Mutating a helical minibinder against a YlxR domain-containing protein

Target sequence: MVRRALPERTCVGCRSRAPARELLRIVAVGDGAGHSLRPDPTRRLPGRGAHVHPDPACFAQAVRRRAFGRALRVTGVPDHGELAKHLDAPTTTSGQPDRTRVASKVGRPT

Starting binder sequence: NEYEYYKREYDYLMRKLNSYPEEPSIERLTYEFEDTSLDAFDYIEEIEETEEGSSKERRLLRKLRRLLNKMEDLLDRIERALQ

Predicted complex (target, then binder):
């Protein structure tokens, strides 16, 4: 008899287990020159996946600890710009080419 | 059963790591814990697809237990480094 448990994954940000459907699947794309993180919300992309809660806090933790590249078993630090845009998350590690103080804008701190 | 116990142990060890402050003194141990935890989770996934009670399941459970023991040892070392 094979177990019929719900698929669960570990969020690479908060390190908590959750049902896979609550997490965003991420794959690495690229060649030998470098890798980028691509969100895979439909879970159709081939290859090894990593998973993260689709929120800025878990994303930030994972970036800070370099967890995405390690979970995906790729060398170097993959570019997370596309993933950050998908999550509508601030990209504070890139030096912010726009103004860092947006006084009229309400929202998350950066 | 043994599999459910190990899965709960994995969850506990991951939560415990999250309770520690981030400090340079434990950075290397934390990385090793995280690498070990990725392998342990791969075994958890493989066990879920393996026939319960099979010889393959028994081998996978032994590998998972070894990794959980290593994760626990790494947490003990982290705690000593933080004191």
């Amino acid at each position: 008899m094979v177990r019929r448990a719900l698929p669960e994954r570990t969020c690479v940000g908060c390190r908590s287990r959750a049902p896979a459907r609550e997490l965003l699947r991420i794959v690495a794309v690229g060649d030998g020159a470098g890798h980028s993180l691509r969100p895979d919300p439909t879970r159709r992309l081939p290859g090894r996946g990593a998973h993260v809660h689709p929120d800025p806090a878990c994303f930030a933790q994972a970036v800070r600890r370099r967890a995405f590249g390690r979970a995906l078993r790729v060398t170097g630090v993959p570019d997370h710009g596309e993933l950050a845009k998908h999550l509508d998350a601030p990209t504070t590690t890139s030096g912010q080419p726009d103004r860092t103080r947006v006084a009229s804008k309400v929202g998350r701190p950066t | 059963n043994e599999y459910e116990y190990y899965k709960r142990e994995y969850d506990y060890l991951m939560r415990k790591l999250n309770s520690y402050p981030e400090e340079p003194s434990i950075e290397r141990l934390t990385y090793e814990f995280e690498d070990t935890s990725l392998d342990a989770f791969d075994y958890i996934e493989e066990i879920e697809e393996t026939e319960e009670g099979s010889s393959k399941e028994r081998r996978l459970l032994r590998k998972l237990r070894r990794l959980l023991n290593k994760m626990e040892d790494l947490l003990d070392r982290i705690e000593r480094a933080l004191q």

The site on the target was rich in arginine. It comprised R64, R65, R70 and A71 in helices, E8, R9, T10, R15 and R17 in strands, and loop residues including R3, R4, P7, C14, R48 and R73. The 83-residue binder met it mainly with helices 1 and 2. All structures and binding changes described here were computed, and none was measured at the bench. Each candidate was built on the baseline, the best design up to that point, and all mutations were in the binder.

1. E52K reversed the charge of a loop glutamate that lay against target R3 and formed a salt bridge with it. The candidate was predicted to bind worse. No reliable binding geometry emerged, plausibly because a lysine would repel the arginine that the glutamate had attracted.

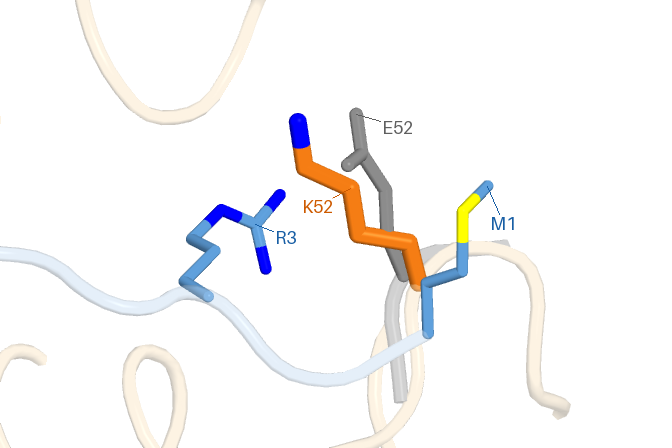
E52K near target M1 and R3, with the candidate laid onto the baseline's pose, the old side chain gray, the new one orange and target residues blue. These views use one predicted model apiece and draw its polar contacts as dashes; the discussion ignores those that don't recur across predictions.

2. Y10F, N18D, E22D and E51G were made together. In helix 1, Y10 hydrogen-bonded to target T10, while N18 hydrogen-bonded to the backbone of target C14 and rested on R15. In the loops, E22 paired with target R64 and E51 had no stable partner. This combination came out behind in the prediction and could not be placed with confidence. Losing the tyrosine hydroxyl or the asparagine's donor group could each have mattered, but the effects were inseparable.

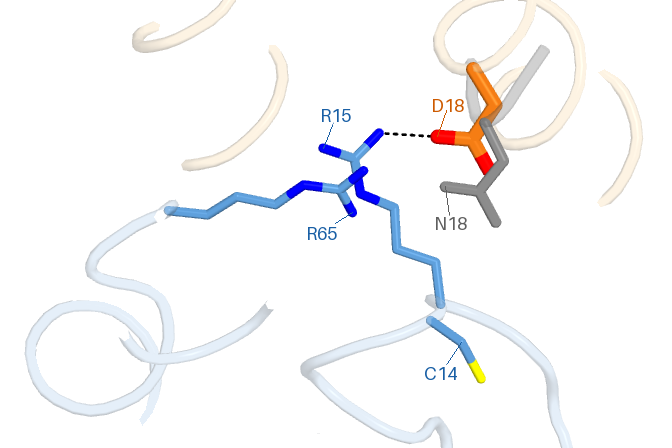
N18D with target C14, R15 and R65.

3. N18F, on its own, put an aromatic ring in place of the amide touching target C14 and R15. Predicted binding was worse, and the binder's position became uncertain. Phenylalanine can stack on arginine, but its ring offers no hydrogen bond to a backbone, so the small polar group was probably what this spot needed.

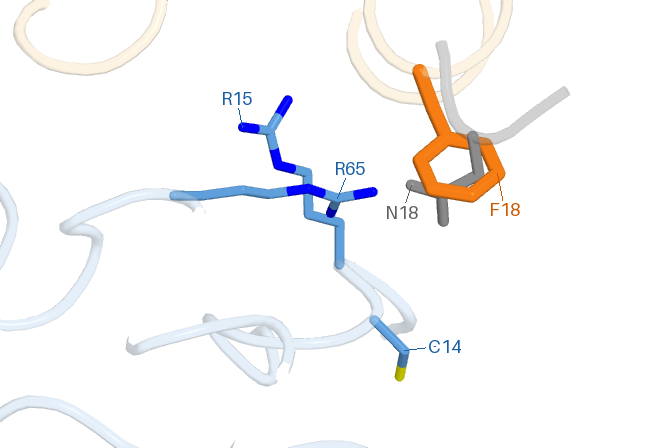
N18F beside target C14, R15 and R65.

4. D39E added a methylene to the helix 2 aspartate that formed a salt bridge with target R73. The candidate fell behind in the prediction, with no dependable pose to inspect. Since the charge was unchanged, the carboxylate's reach or the longer chain's flexibility may have been responsible.

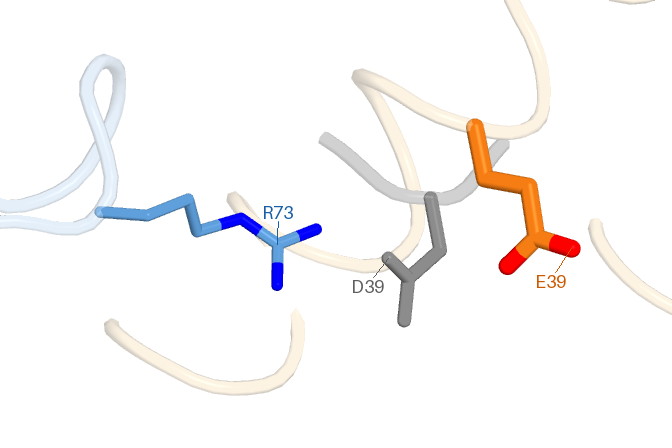
D39E and target R73.

5. N18Q lengthened the amide at target C14 and R15, and E57I removed a helix 3 salt bridge to target R3. The pair was predicted to bind worse, again without a well-defined complex. Glutamine may have overshot the backbone, and isoleucine could not pair with arginine, but either mutation might have accounted for the loss.

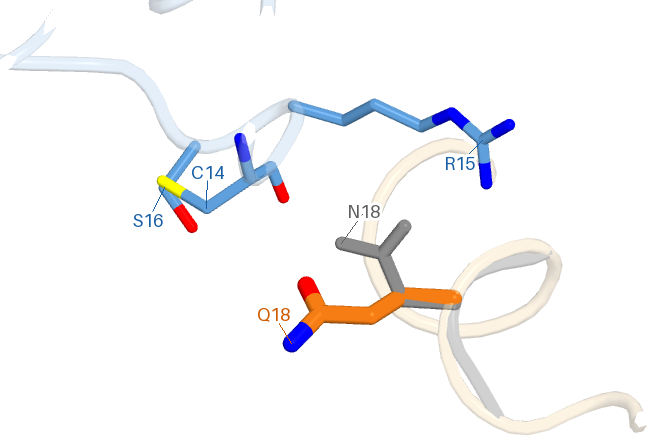
N18Q near target C14, R15 and S16, with the candidate laid onto the baseline's pose.

6. F41D and I44L both fell in helix 2, where F41 leaned on target R9 and I44 made no consistent contact. The candidate was predicted to bind far better and became the baseline. D41 hydrogen-bonded to target T10 and formed a salt bridge with R17, against which L44 now packed. Elsewhere, binder K7 paired with target E8, and binder E48 gained a salt bridge to target R17 as binder D11 lost its own. A carboxylate probably suited this polar, basic strand surface better than a ring, although the two mutations arrived together.

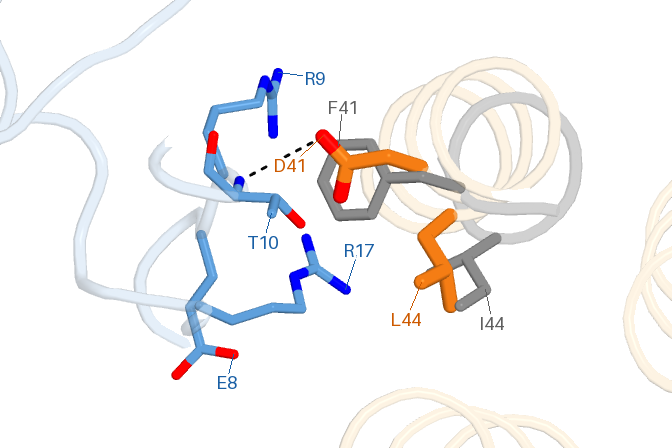
F41D and I44L among target E8, R9, T10 and R17.

7. Y31D, L38W, D41T and E48Y were spread along helix 2. Y31 lay on target R70, L38 on R70 and A71, and D41 held T10 and R17. E48 touched target R4 and P7 and paired with R9 and R17. In the prediction, this candidate came out behind. D31 and binder D35 gained salt bridges to target R70, and W38 extended to V12 and A67, but T41 only grazed T10 and Y48 kept just P7. The lost pairing with target R9 and R17 may have outweighed those gains, though no mutation was isolated.

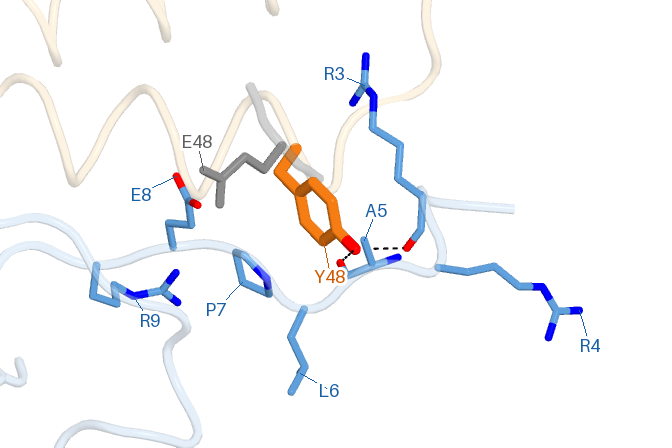
E48Y alongside target residues R3 through R9.

8. L38I moved the branch point of the side chain resting on target R70 and A71. Predicted binding improved, and the mutation was carried forward. I38 kept those contacts and also reached target R73, to which binder D35 gained a backbone hydrogen bond. Binder D41 and D42 picked up salt bridges to target R9, while binder E48 let go of it. Isoleucine's shape presumably fitted the alanine and the arginines' aliphatic stems more closely.

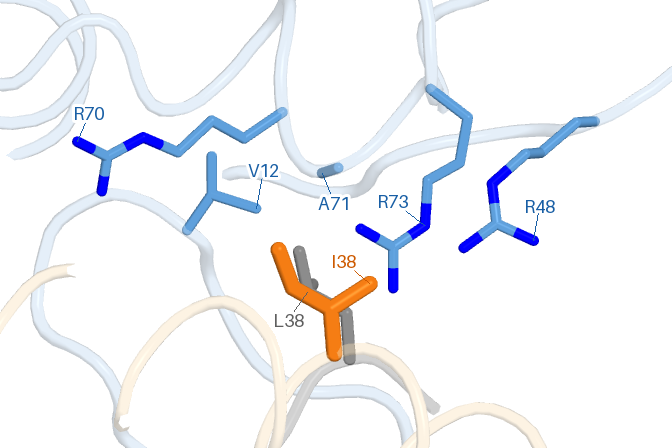
L38I surrounded by target V12, R48, R70, A71 and R73.

9. D11E, E27D, E34D and E45N came as a set. D11, in helix 1, just brushed target R17. In helix 2, E27 had no regular partner, E34 paired with target R15, R65 and R70, and E45 lay on R9 and paired with it. The set came out ahead in the prediction, and all of it entered the baseline. E11 packed on target R17, though close to the like-charged E8. D27 remained free, D34 kept only target R15, and N45 stayed on R9 while hydrogen-bonding to R17. Binder E48 regained target R9, and D41 lost both that salt bridge and a hydrogen bond to the T10 backbone. With so much traded, the contacts gave no clear explanation.

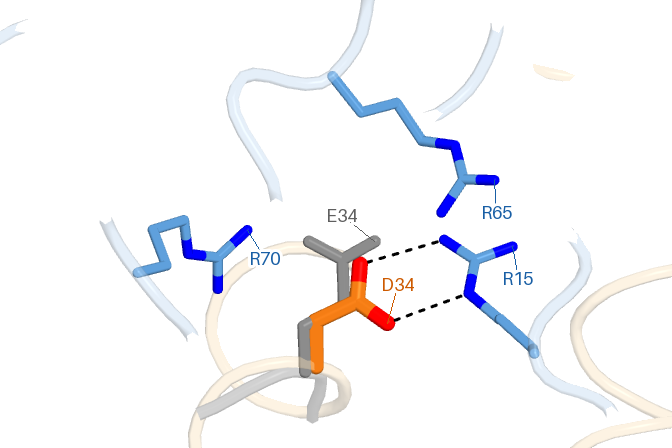
E34D with target R15, R65 and R70.

10. K7Q, N18M, Y31K and E57Q touched all three helices. K7 paired with target E8, N18 hydrogen-bonded to C14 and R15, Y31 lay on R70, and E57 now paired with R4. This candidate was predicted to bind far worse. Q7 scarcely met the target, M18 rested on R15 without hydrogen bonds, K31 kept only a backbone hydrogen bond to R70, and Q57 lost contact. Binder D35 and I38 also slipped off target R73, despite some new contacts nearby. The accumulated loss of polar interactions was a likely cause.

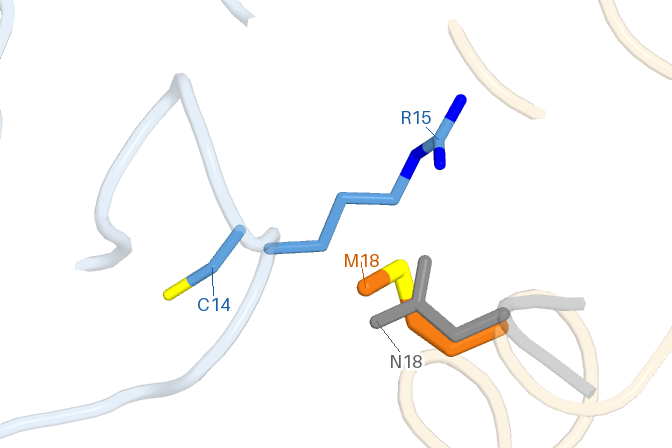
N18M next to target C14 and R15.

11. E51M replaced a loop glutamate that touched target M1. The prediction was essentially unchanged, so the baseline stood. M51 made only glancing contact with target M1, suggesting that a chain terminus, which is often mobile, offered little for a hydrophobic side chain to grip.

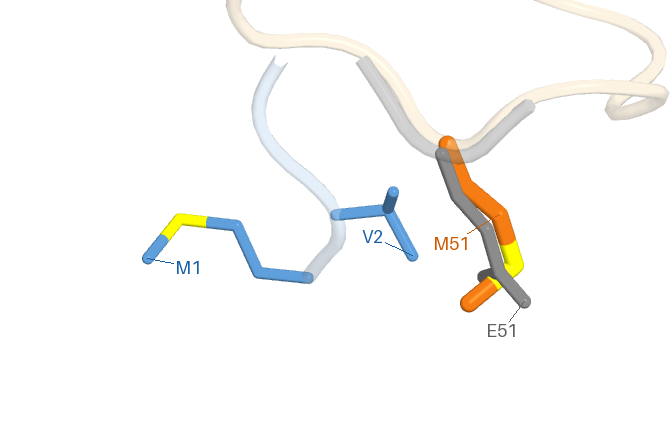
E51M near target M1 and V2.

12. L17F enlarged a helix 1 residue lying on target R15, and E57K reversed the charge paired with target R4. Together they came out far behind in the prediction. F17 still touched R15, but K57 had no stable partner and the binder shifted. Binder Y3 left target R4, L44 left R17, and E48 lost its hydrogen bond to the E8 backbone. Either the ring's bulk or repulsion between lysine and arginine could have displaced the binder.

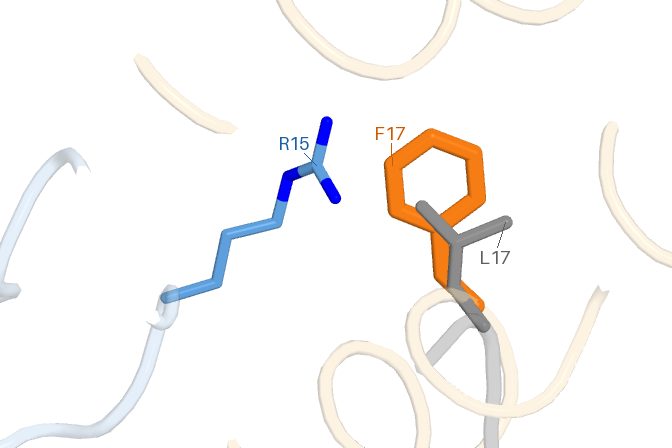
L17F against target R15.

13. E11D restored the starting residue where the glutamate lay on target R17, close to E8. The candidate was predicted to bind about as well as the baseline and was not kept. D11 only skimmed R17, while at target R70 binder D34 gained contact and Y31 lost a backbone hydrogen bond. Less packing may have been offset by less repulsion; D11E alone seemed unlikely to explain candidate 9.

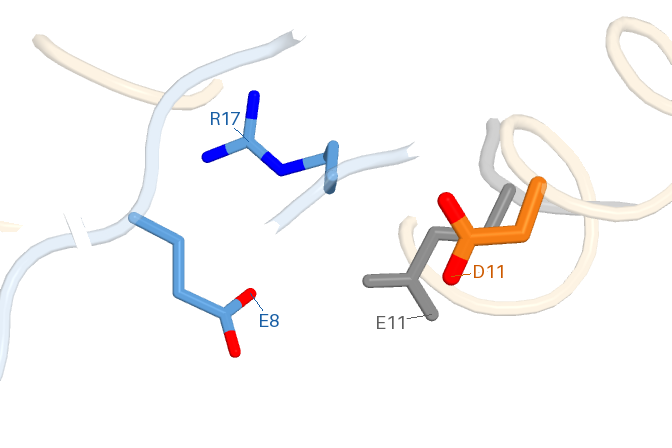
E11D with target E8 and R17.

14. D41F returned phenylalanine to the position bonded to target T10 and R17, leaving L44 in place. Predicted binding was far worse, and no trustworthy pose remained. This single reversion showed how much the baseline depended on the aspartate, most likely because a ring could replace neither its hydrogen bond nor its charge.

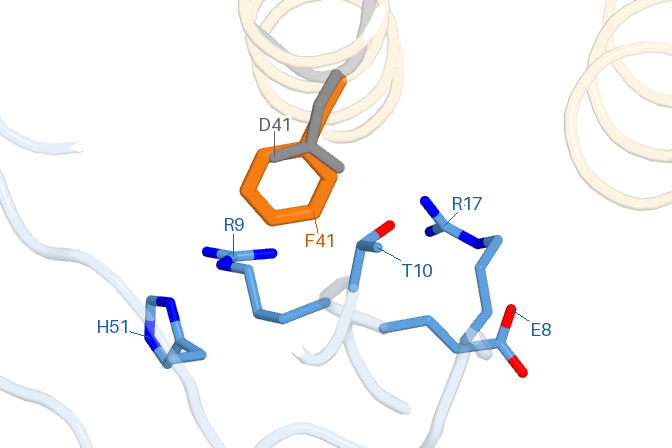
D41F among target E8, R9, T10, R17 and H51.

15. E48R reversed a charge that paired with target R9 and R17, on a residue also hydrogen-bonded to the E8 backbone. It came out level in the prediction, and the baseline was retained. R48 of the binder turned instead to target R3 and P7 and hydrogen-bonded to the A5 backbone. Binder Y3 and I47 gained contacts with target R3, while Y3 and E57 lost R4. The new contacts apparently compensated, which also cast doubt on position 48 as the cause of the loss in candidate 7.

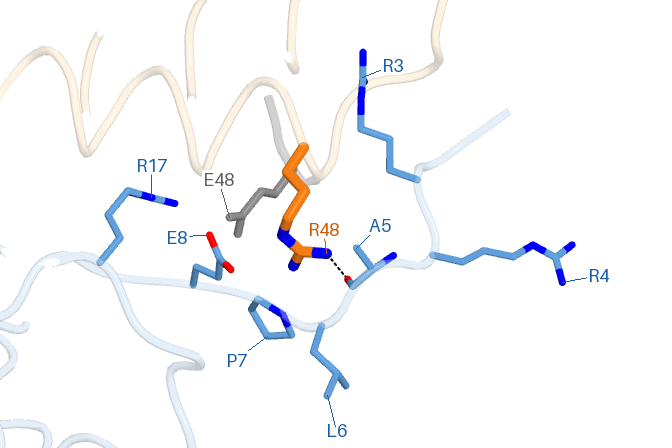
E48R beside target residues R3 through E8 and R17.

16. D34E lengthened the acid paired with target R15, restoring the starting residue. Predicted binding was about the same, so D34 stayed. E34 kept R15 and added packing and a salt bridge at target R70, to no evident benefit. With both reversions neutral, E45N became the most plausible source of the gain in candidate 9, though it was never tested alone.

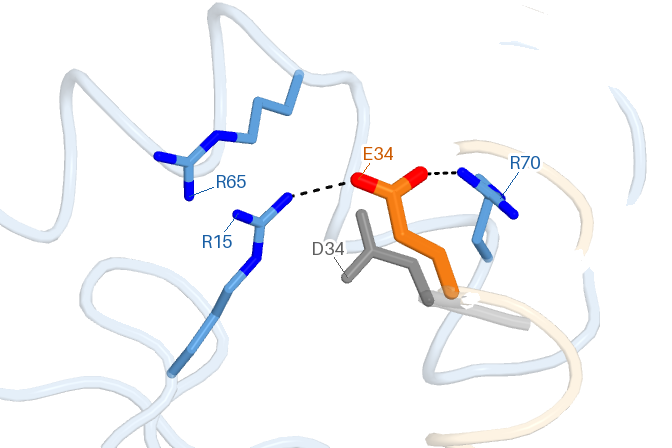
D34E with target R15, R65 and R70.

The best design overall was candidate 9, carrying D11E, E27D, E34D, L38I, F41D, I44L and E45N. It was predicted to bind far better than the starting design, with a confidently modelled interface.

Final binder sequence: NEYEYYKREYEYLMRKLNSYPEEPSIDRLTYEFDDTSIDADDYLNEIEETEEGSSKERRLLRKLRRLLNKMEDLLDRIERALQ

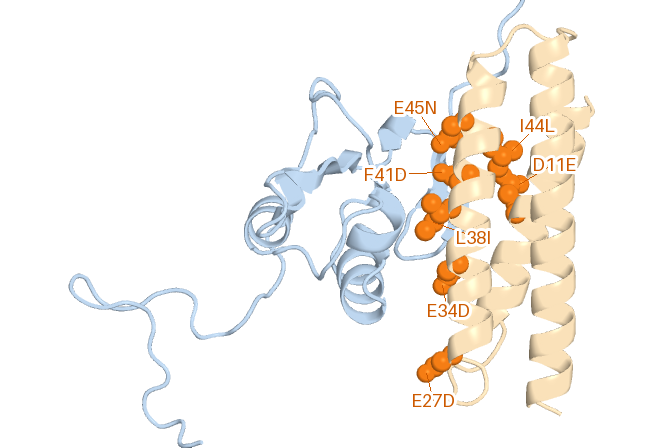
The final complex, with the target pale blue, the binder pale orange and side chains that differ from the start shown as orange spheres.

Against this target, the predictions favored well-placed acids and compact packing, chiefly along binder helix 2. The strongest evidence was for aspartate at binder position 41, facing target T10 and R17. Single mutations also favored isoleucine over leucine at 38, on target R70, A71 and R73, and aspartate over glutamate at 39, facing R73. Asparagine at 18, on the target C14 backbone and R15, was never successfully replaced. L44 and N45 added contacts with target R17, but their individual worth remained unproven, as did that of binder K7, Y10, L17, Y31 and E57.

The predictions argued against phenylalanine at binder positions 18 and 41 and lysine at 52, and every candidate that removed the acid at 57 lost ground, always alongside other mutations. They tolerated either acid at 11 and 34, methionine at 51 and even arginine at 48. What they favored, then, was a short polar or acidic side chain placed exactly at the key positions, with no assured return from extra salt bridges elsewhere.